Scientist: A tryptophan stands out among the loops of this site on our target, a thiol reductase thioredoxin from Gammaproteobacteria. The target sequence is: MTTGYPDFNPDYRDDAPTIVDVEAWAGYAILEFGASWCGHCLSAEPVIKNVLVDHPQLPHIRIADGRGKKLGRLFRVKLWPTLILLKDGQEIMRLVRPTRIAEVSDLLAVI

The starting binder is this nanobody: EVQLVESGGGLVQAGGSLRLSCVASGIISDSHWMAWYRQPPGNERDWVATIVGSLTFYADSVKGRFTVSRDNAKNTLYLQMNSLEPEDTATYYCWDYYRPIWGQGTLVTVSS

Backbone model:
């Protein structure tokens, strides 16, 4: 039975939340930084989706990163995609360029 | 254990509008993630919209037509649906990420 789709939005949004917005969030959430044209992002998408469909209680948003993108710089994102696990607005773990389902599952194991 | 209670559904002509309400058990606030999903007849649930603080996110199929909002004093999540199309026919559910229990939903039927 499908309990609902995760908030897996395939679009990397250009209108990112501010750091103040992010820091005010309660509970767990995933920020995914990347770009729609990025080959590593395209390769990681099915791997990430495979895990997140089983976590409907975990909000997930994709944020466009690159030159002039403040949020990615504040999180010191260097490679795409980078998944950042937040708890109460604070980063507790990150995963860079996942290629295996187990890597994404391990990221969520701390929840 | 308290559930989410959706209301405001009904039969409406294409092009019409409806506002759905979802009363949450327990306190909701700007720091909480909440969402609307819908389940068309015979299909799986689809994501519709998400809200956290002042940030809103919409599925492409509803952008510009639907608006999610929240009244924290009333513990209520809203979905304003305008320019309804027959493809919007579904049972609509609200979702509280901190209390991940589905309610009964509210049926919206859009006739051509």
């Amino acid at each position: 039975m499908t309990t609902g789709y995760p908030d897996f939005n395939p679009d990397y949004r250009d209108d990112a939340p501010t750091i103040v917005d992010v820091e005010a969030w309660a509970g767990y959430a995933i920020l995914e930084f990347g770009a729609s044209w990025c080959g590593h992002c395209l390769s990681a998408e099915p791997v990430i989706k495979n895990v997140l469909v089983d976590h409907p209680q975990l909000p997930h948003i994709r944020i466009a990163d690159g030159r002039g993108k403040k949020l990615g710089r504040l999180f010191r994102v260097k490679l795409w995609p980078t998944l950042i696990l937040l708890k109460d607005g604070q980063e507790i773990m990150r995963l860079v360029r996942p290629t295996r389902i187990a890597e994404v599952s391990d990221l969520l194991a701390v929840i | 254990e308290v559930q989410l209670v959706e209301s405001g559904g009904g039969l409406v002509q294409a092009g019409g509008s409806l506002r759905l309400s979802c009363v949450a058990s327990g306190i909701i606030s700007d720091s909480h993630w909440m969402a609307w999903y819908r389940q068309p007849p015979g299909n799986e649930r689809d994501w519709v919209a998400t809200i956290v603080g002042s940030l809103t996110f919409y599925a492409d199929s509803v952008k510009g037509r639907f608006t999610v909002s929240r009244d924290n004093a009333k513990n209520t999540l809203y979905l304003q649906m305008n320019s309804l199309e027959p493809e919007d026919t579904a049972t609509y559910y609200c979702w509280d990420y901190y209390r991940p229990i589905w309610g009964q939903g509210t049926l919206v039927t859009v006739s051509s």

How do they meet?

Colleague: All structures and outcomes here are computed, with no experiment behind them. Numbering runs sequentially along each chain, without an antibody scheme. That target tryptophan, Trp25, touches binder Ser31 and Trp33 in CDR1 and Val52 and Leu55 in CDR2. In CDR3, binder Tyr97 lies along target residues Pro56 to Pro59.

Scientist: What is your verdict on S31T with Y97N?

Colleague: Unfavourable; predicted binding goes down. Binder Thr31 keeps the backbone hydrogen bond to target Ala26, but Asn97 reaches only Pro59 of the stretch that tyrosine covers, and binder Trp95 lets go of target Pro56. The missing ring may be responsible, though the pair leaves that open.

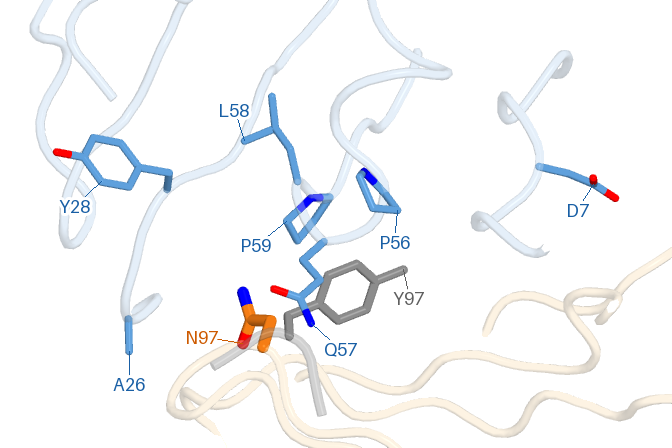
Y97N is shown by target Pro56 to Pro59, with the old side chain gray, the new one orange and target residues blue. Dashes in these pictures mark polar contacts in a single prediction; some don't hold up in repeat predictions, and the text doesn't count them.

Scientist: True or false: S31T with W33Y changes binding very little.

Colleague: False; predicted binding deteriorates sharply. In the starting binder, Trp33 rests against target Trp25, Ala29, Pro59 and Ile61. This variant cannot be placed reliably, so there are no new contacts to explain the loss.

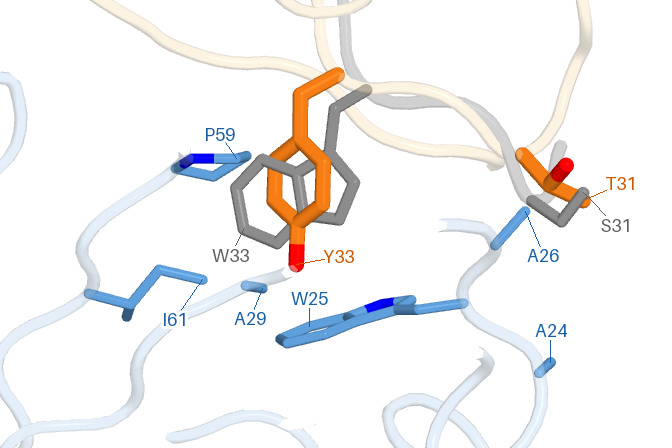
W33Y and S31T are shown with target Trp25, Ala26, Ala29, Pro59 and Ile61.

Scientist: Can S31D with Y98F be regarded as beneficial?

Colleague: No, it is predicted to be strongly detrimental. Binder Ser31 and CDR3's Tyr98 both start out touching target Ala26, but the variant's placement is too uncertain to show what either substitution does.

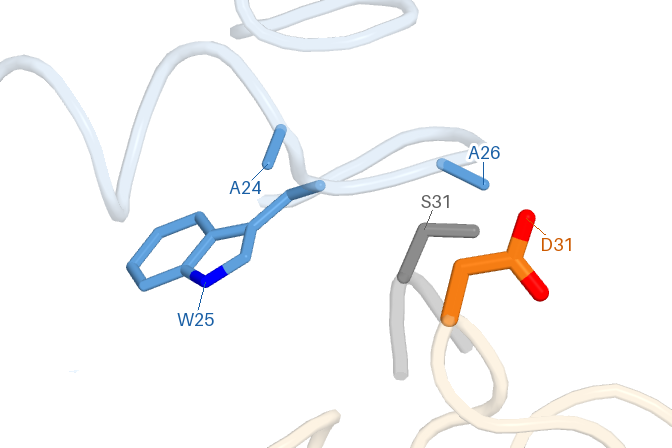
S31D is shown with target Ala24, Trp25 and Ala26.

Scientist: Does P100K, in CDR3, hurt or help?

Colleague: It helps predicted binding, and this variant becomes the incumbent, the design that we build on. Binder Pro100 touches target Gln57, whereas Lys100 finds no lasting partner, and binder Trp95 loses its hydrogen bond and packing with target Pro56. The contacts do not explain the gain.

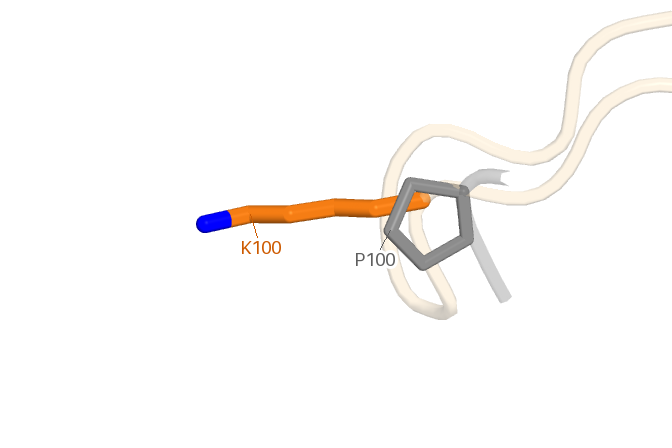
P100K is shown with the old binder laid onto the new pose and no target residue near enough to draw.

Scientist: Is the variant with L55F and Y98R a better binder than the incumbent?

Colleague: No, it is predicted to be far poorer. Binder Phe55 adds target Asp15 and Ala16 to leucine's contacts with Arg13 and Pro17. However, binder Arg98 gives up the tyrosine's seat on target Ala26 and Gly27. Either substitution could be costly.

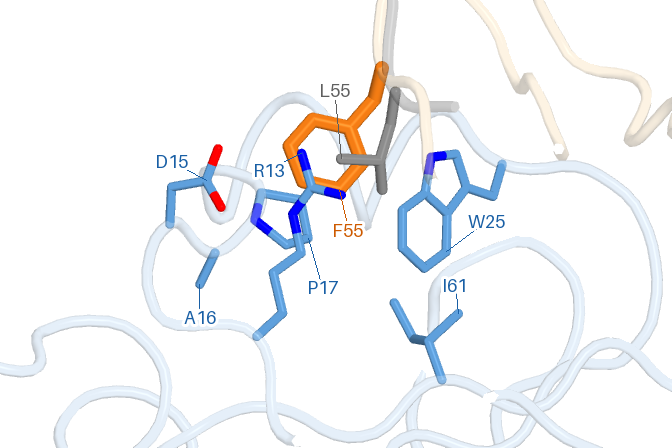
L55F is shown with target Arg13, Asp15, Ala16 and Pro17.

Scientist: What verdict would you give T50V, in CDR2?

Colleague: Favourable; predicted binding goes up, and the substitution is kept. Binder Thr50 has no consistent contact, while Val50 meets target Phe8. Swapping a hydroxyl for a methyl preserves the shape and plausibly suits that nonpolar ring. Binder Arg45, Asp46 and Phe57 also gain contacts with target Tyr5, Pro6 and Pro10, respectively.

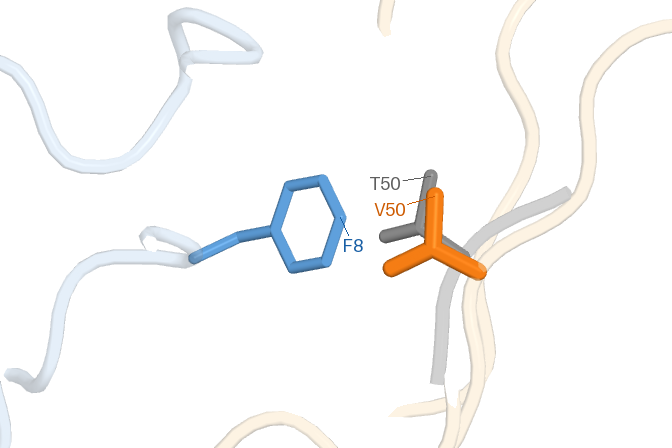
T50V is shown with target Phe8.

Scientist: True or false: V52G makes little difference.

Colleague: False; modelled binding deteriorates greatly. Binder Val52 leans on target Trp25, which glycine only grazes. The hydrogen bond from binder Ser31 to target Ala24 also goes, as does binder Trp33's contact with target Ala29. Valine probably both covers the tryptophan and steadies its neighbours.

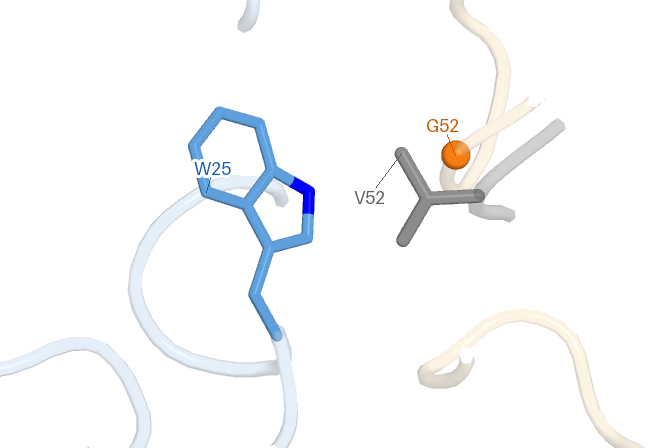
V52G is shown with target Trp25.

Scientist: Is S31P beneficial for engaging the target?

Colleague: No, it is highly detrimental in the prediction. Binder Ser31 hydrogen bonds to the backbones of target Ala24 and Ala26. Proline touches target Ala24 and Trp25 but makes neither bond, presumably because it lacks both a hydroxyl and a backbone amide hydrogen.

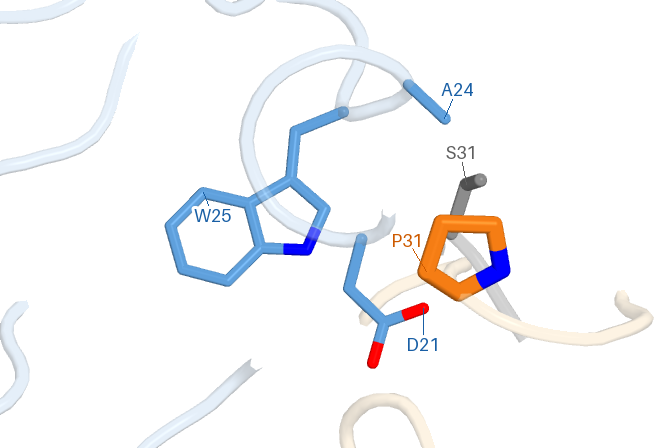
S31P is shown near target Asp21, Ala24 and Trp25, with the old binder laid onto the new pose.

Scientist: Say whether Y97N alone hurts or helps.

Colleague: It hurts predicted binding badly. Binder Tyr97 spans target Gln57, Leu58 and Pro59, while asparagine retains only Pro59. Contacts with target Tyr5, Pro6 and Gly27 disappear elsewhere, suggesting that the broad ring helps seat the whole binder.

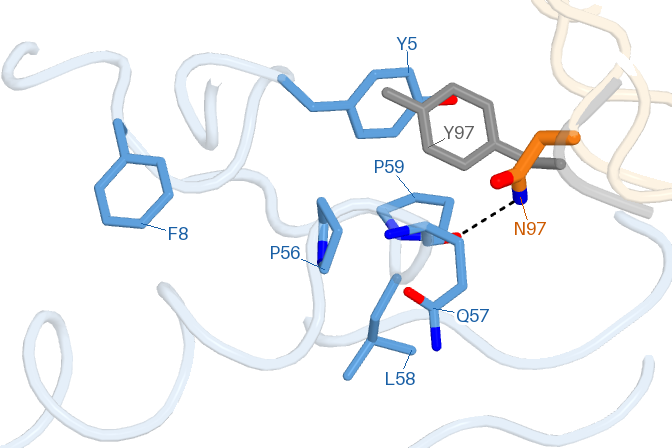
Y97N is shown with target Phe8, Gln57, Leu58 and Pro59.

Scientist: Does S31G with Y98F make a better binder than the incumbent?

Colleague: Yes, it is predicted to bind better, and both substitutions carry forward. Binder Gly31 gives up the hydrogen bond to target Ala24 but keeps the backbone bond to Ala26. Binder Phe98 covers target Ala26 and Gly27 as tyrosine does. No added contact accounts for the improvement.

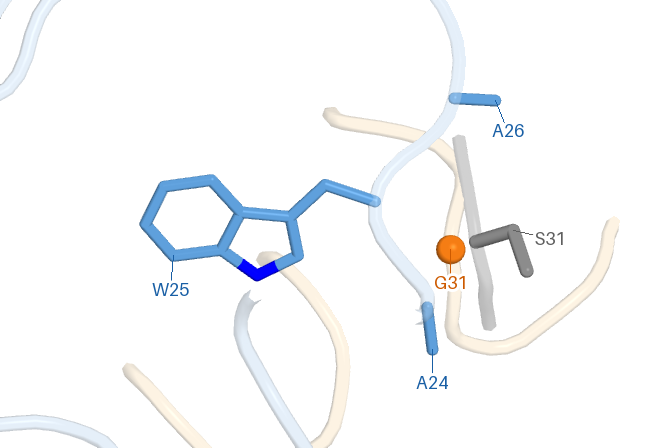
S31G is shown with target Ala24, Trp25 and Ala26.

Scientist: Your verdict on F57Y, in CDR2?

Colleague: Neutral; predicted binding is flat, so binder Phe57 stays. Either ring sits against target Phe8, Pro10, Arg13 and Ile61, and the hydroxyl seems to add nothing. Binder Trp47 and Leu55 lose touch with target Pro10 and Arg13, respectively, at no evident cost.

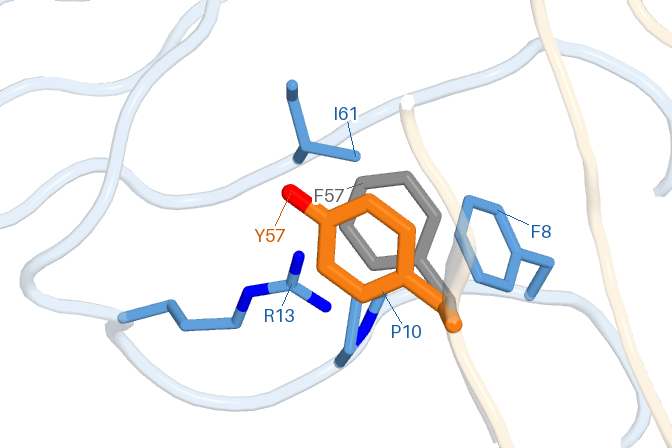
F57Y is shown with target Phe8, Pro10, Arg13 and Ile61.

Scientist: True or false: L55Y leaves binding much as it is.

Colleague: False; predicted binding deteriorates. Binder Tyr55 keeps leucine's contacts with target Arg13 and Pro17, adds Asp15 and Ala16, and hydrogen bonds to Arg13 and the Asp15 backbone. Yet binder framework residues Arg45, Asp46 and Trp47 part from target Tyr5, Pro6 and Pro10. Accommodating the larger side chain may cost more there than it gains locally.

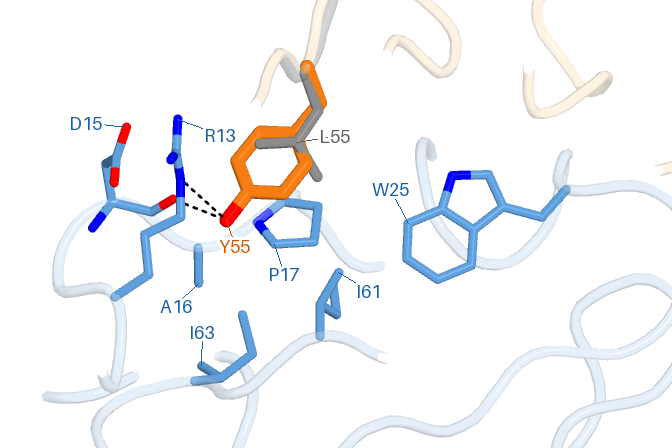
L55Y is shown with target Arg13, Asp15, Ala16 and Pro17.

Scientist: Can the reversal F98Y be called beneficial?

Colleague: No, it is predicted to be inconsequential, and the incumbent stands. Both rings cover target Ala26 and Gly27. This points to S31G as the source of the earlier paired gain, perhaps because glycine lets the binder's loop settle more easily.

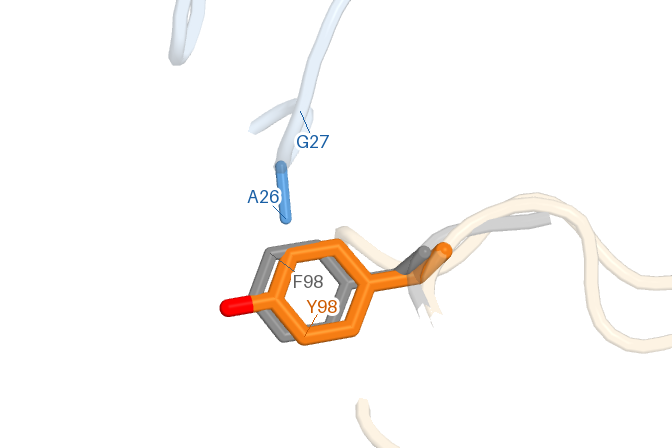
F98Y is shown with target Ala26 and Gly27.

Scientist: Does Y97L with F98Y hurt or help?

Colleague: It hurts modelled binding. In the incumbent, Tyr97 contacts target Phe8, Gln57 and Pro59, whereas leucine only brushes the latter two. Binder Trp102 picks up target Met1, but contacts with target Pro6, Pro10 and Ala29 are lost elsewhere. Since F98Y alone is neutral, leucine is the likely cause, suggesting that hydrophobicity cannot replace the ring's shape.

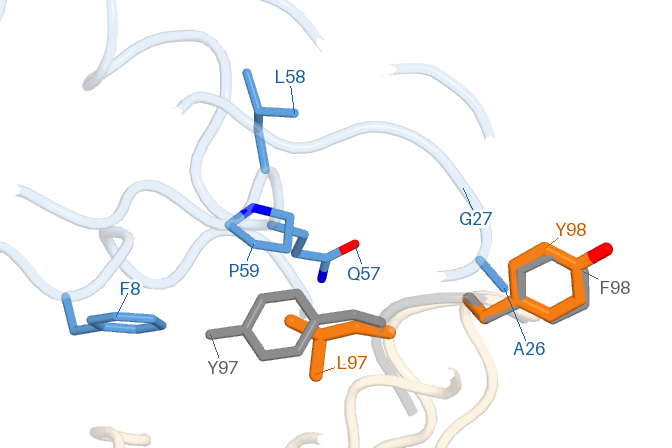
Y97L and F98Y are shown with target Phe8, Ala26, Gly27, Gln57 and Pro59.

Scientist: Is the G31K variant a better binder than the incumbent?

Colleague: No, it is expected to be poorer. Binder Lys31 preserves glycine's backbone bond to target Ala26 and adds packing against Trp25 and Ala26. Those contacts do not explain the decline, though bulk or charge might.

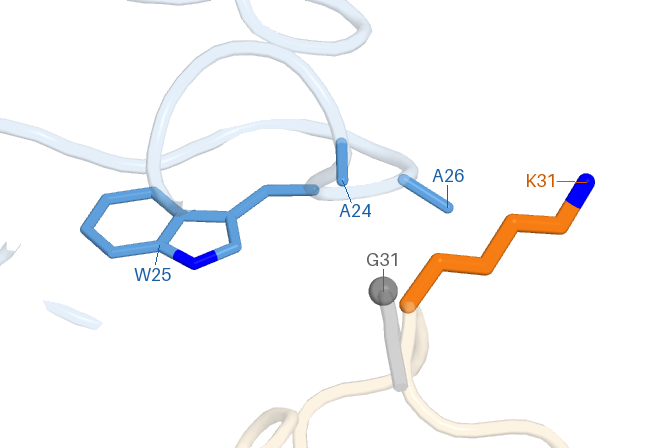
G31K is shown with target Ala24, Trp25 and Ala26.

Scientist: What verdict does Y97D get?

Colleague: Very unfavourable; predicted binding falls steeply. Binder Asp97 loses target Phe8 and Pro59 and scarcely reaches Gln57. The binder shifts, bringing its Val50 against target Tyr5 while shedding framework contacts. A short, charged side chain seems ill suited to this largely nonpolar patch.

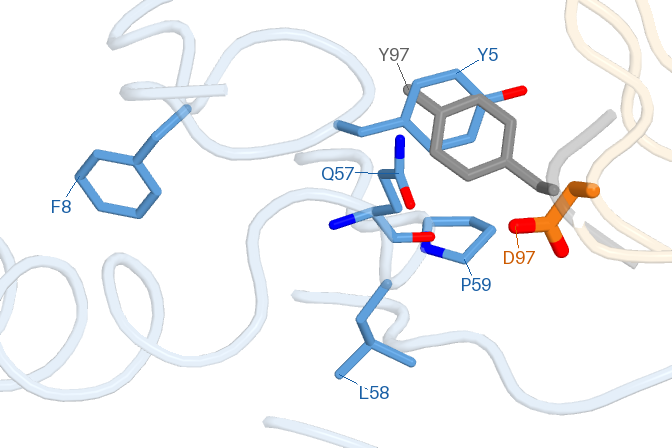
Y97D is shown with target Tyr5, Phe8, Gln57 and Pro59.

Scientist: True or false: G31N with Y97D changes binding very little.

Colleague: False; computed binding deteriorates severely. Binder Asn31 keeps the bond to target Ala26 and adds one to the Ala24 backbone, but binder Asp97 holds only target Pro59. Contacts with target Tyr5, Pro6 and Pro10 give way to others with Asp7, Trp25 and Gln57. Apparently none of this makes up for the ring.

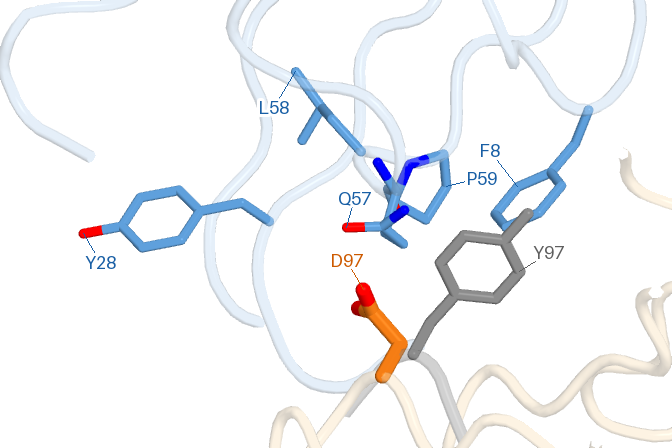
Y97D is shown with target Phe8, Tyr28, Gln57 and Pro59.

Scientist: Is G31T with W33F beneficial?

Colleague: No, it is predicted to be detrimental. Binder Thr31 retains the backbone bond and adds contact with target Ala24 and Trp25. Binder Phe33 still meets target Trp25, Ala29, Pro59 and Ile61, but misses Phe8, which the larger tryptophan reaches. That may matter, though the two substitutions cannot be separated.

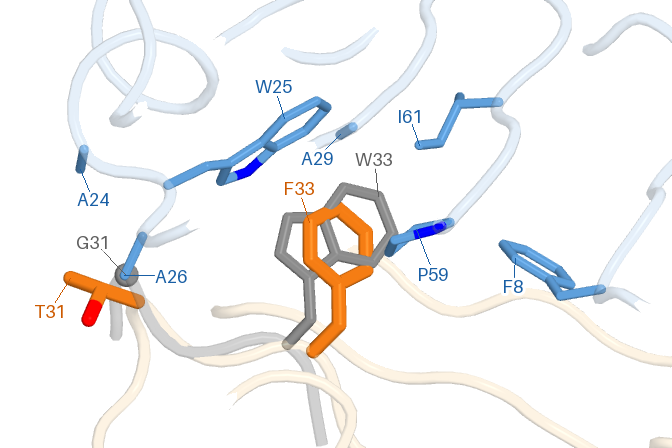
W33F and G31T are shown with target Phe8, Trp25, Ala26, Pro59 and Ile61.

Scientist: Say whether V50L hurts or helps.

Colleague: It hurts predicted binding greatly. Binder Leu50 loses valine's contact with target Phe8 and merely skims Asn9 and Ile61. The framework contacts with target Tyr5, Pro6 and Pro10 go too. Leucine is also nonpolar, so its length or branching is probably the trouble.

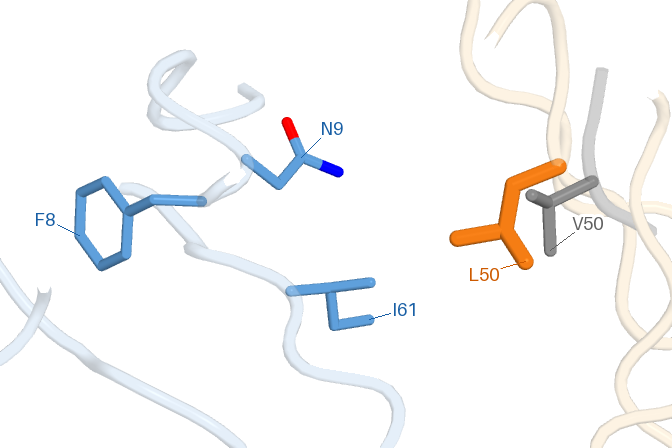
V50L is shown with target Phe8, Asn9 and Ile61.

Scientist: Which design comes out best overall?

Colleague: The one carrying S31G, T50V, Y98F and P100K. It is predicted to bind far better than the start, with a confidently modelled interface. Its sequence is: EVQLVESGGGLVQAGGSLRLSCVASGIISDGHWMAWYRQPPGNERDWVAVIVGSLTFYADSVKGRFTVSRDNAKNTLYLQMNSLEPEDTATYYCWDYFRKIWGQGTLVTVSS

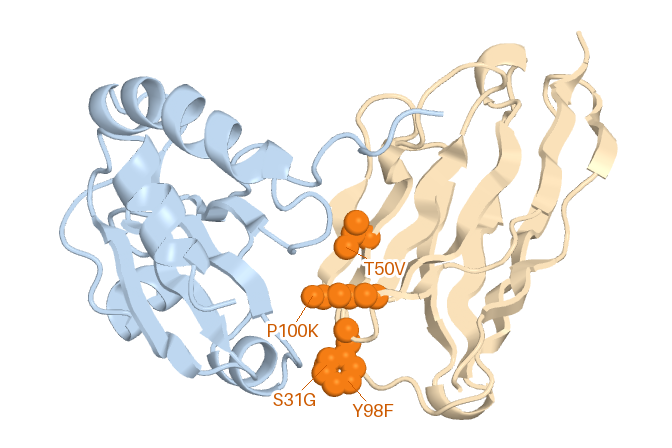
The final complex is shown with the target pale blue, the binder pale orange and side chains that differ from the start as orange spheres.

Scientist: So what does this target want from a binder?

Colleague: The predictions favour closely fitted, largely nonpolar cover over target Phe8, Trp25, Pro59 and Ile61, supplied by the binder's aromatic Trp33, Phe57 and Tyr97 and its compact Val50 and Val52. They favour glycine at binder position 31, bonded through its backbone to target Ala26, and leucine at binder position 55. Phenylalanine and tyrosine serve about equally at binder positions 57 and 98, while lysine is preferred to proline at 100 for no visible reason.

On the binder, they argue against proline or lysine at 31, removing the side chain at 52, replacing the ring at 97, and adding bulk at 50 or 55. Extra local contacts do not guarantee better predicted binding, especially when the framework loses its hold on the target's N-terminal loop.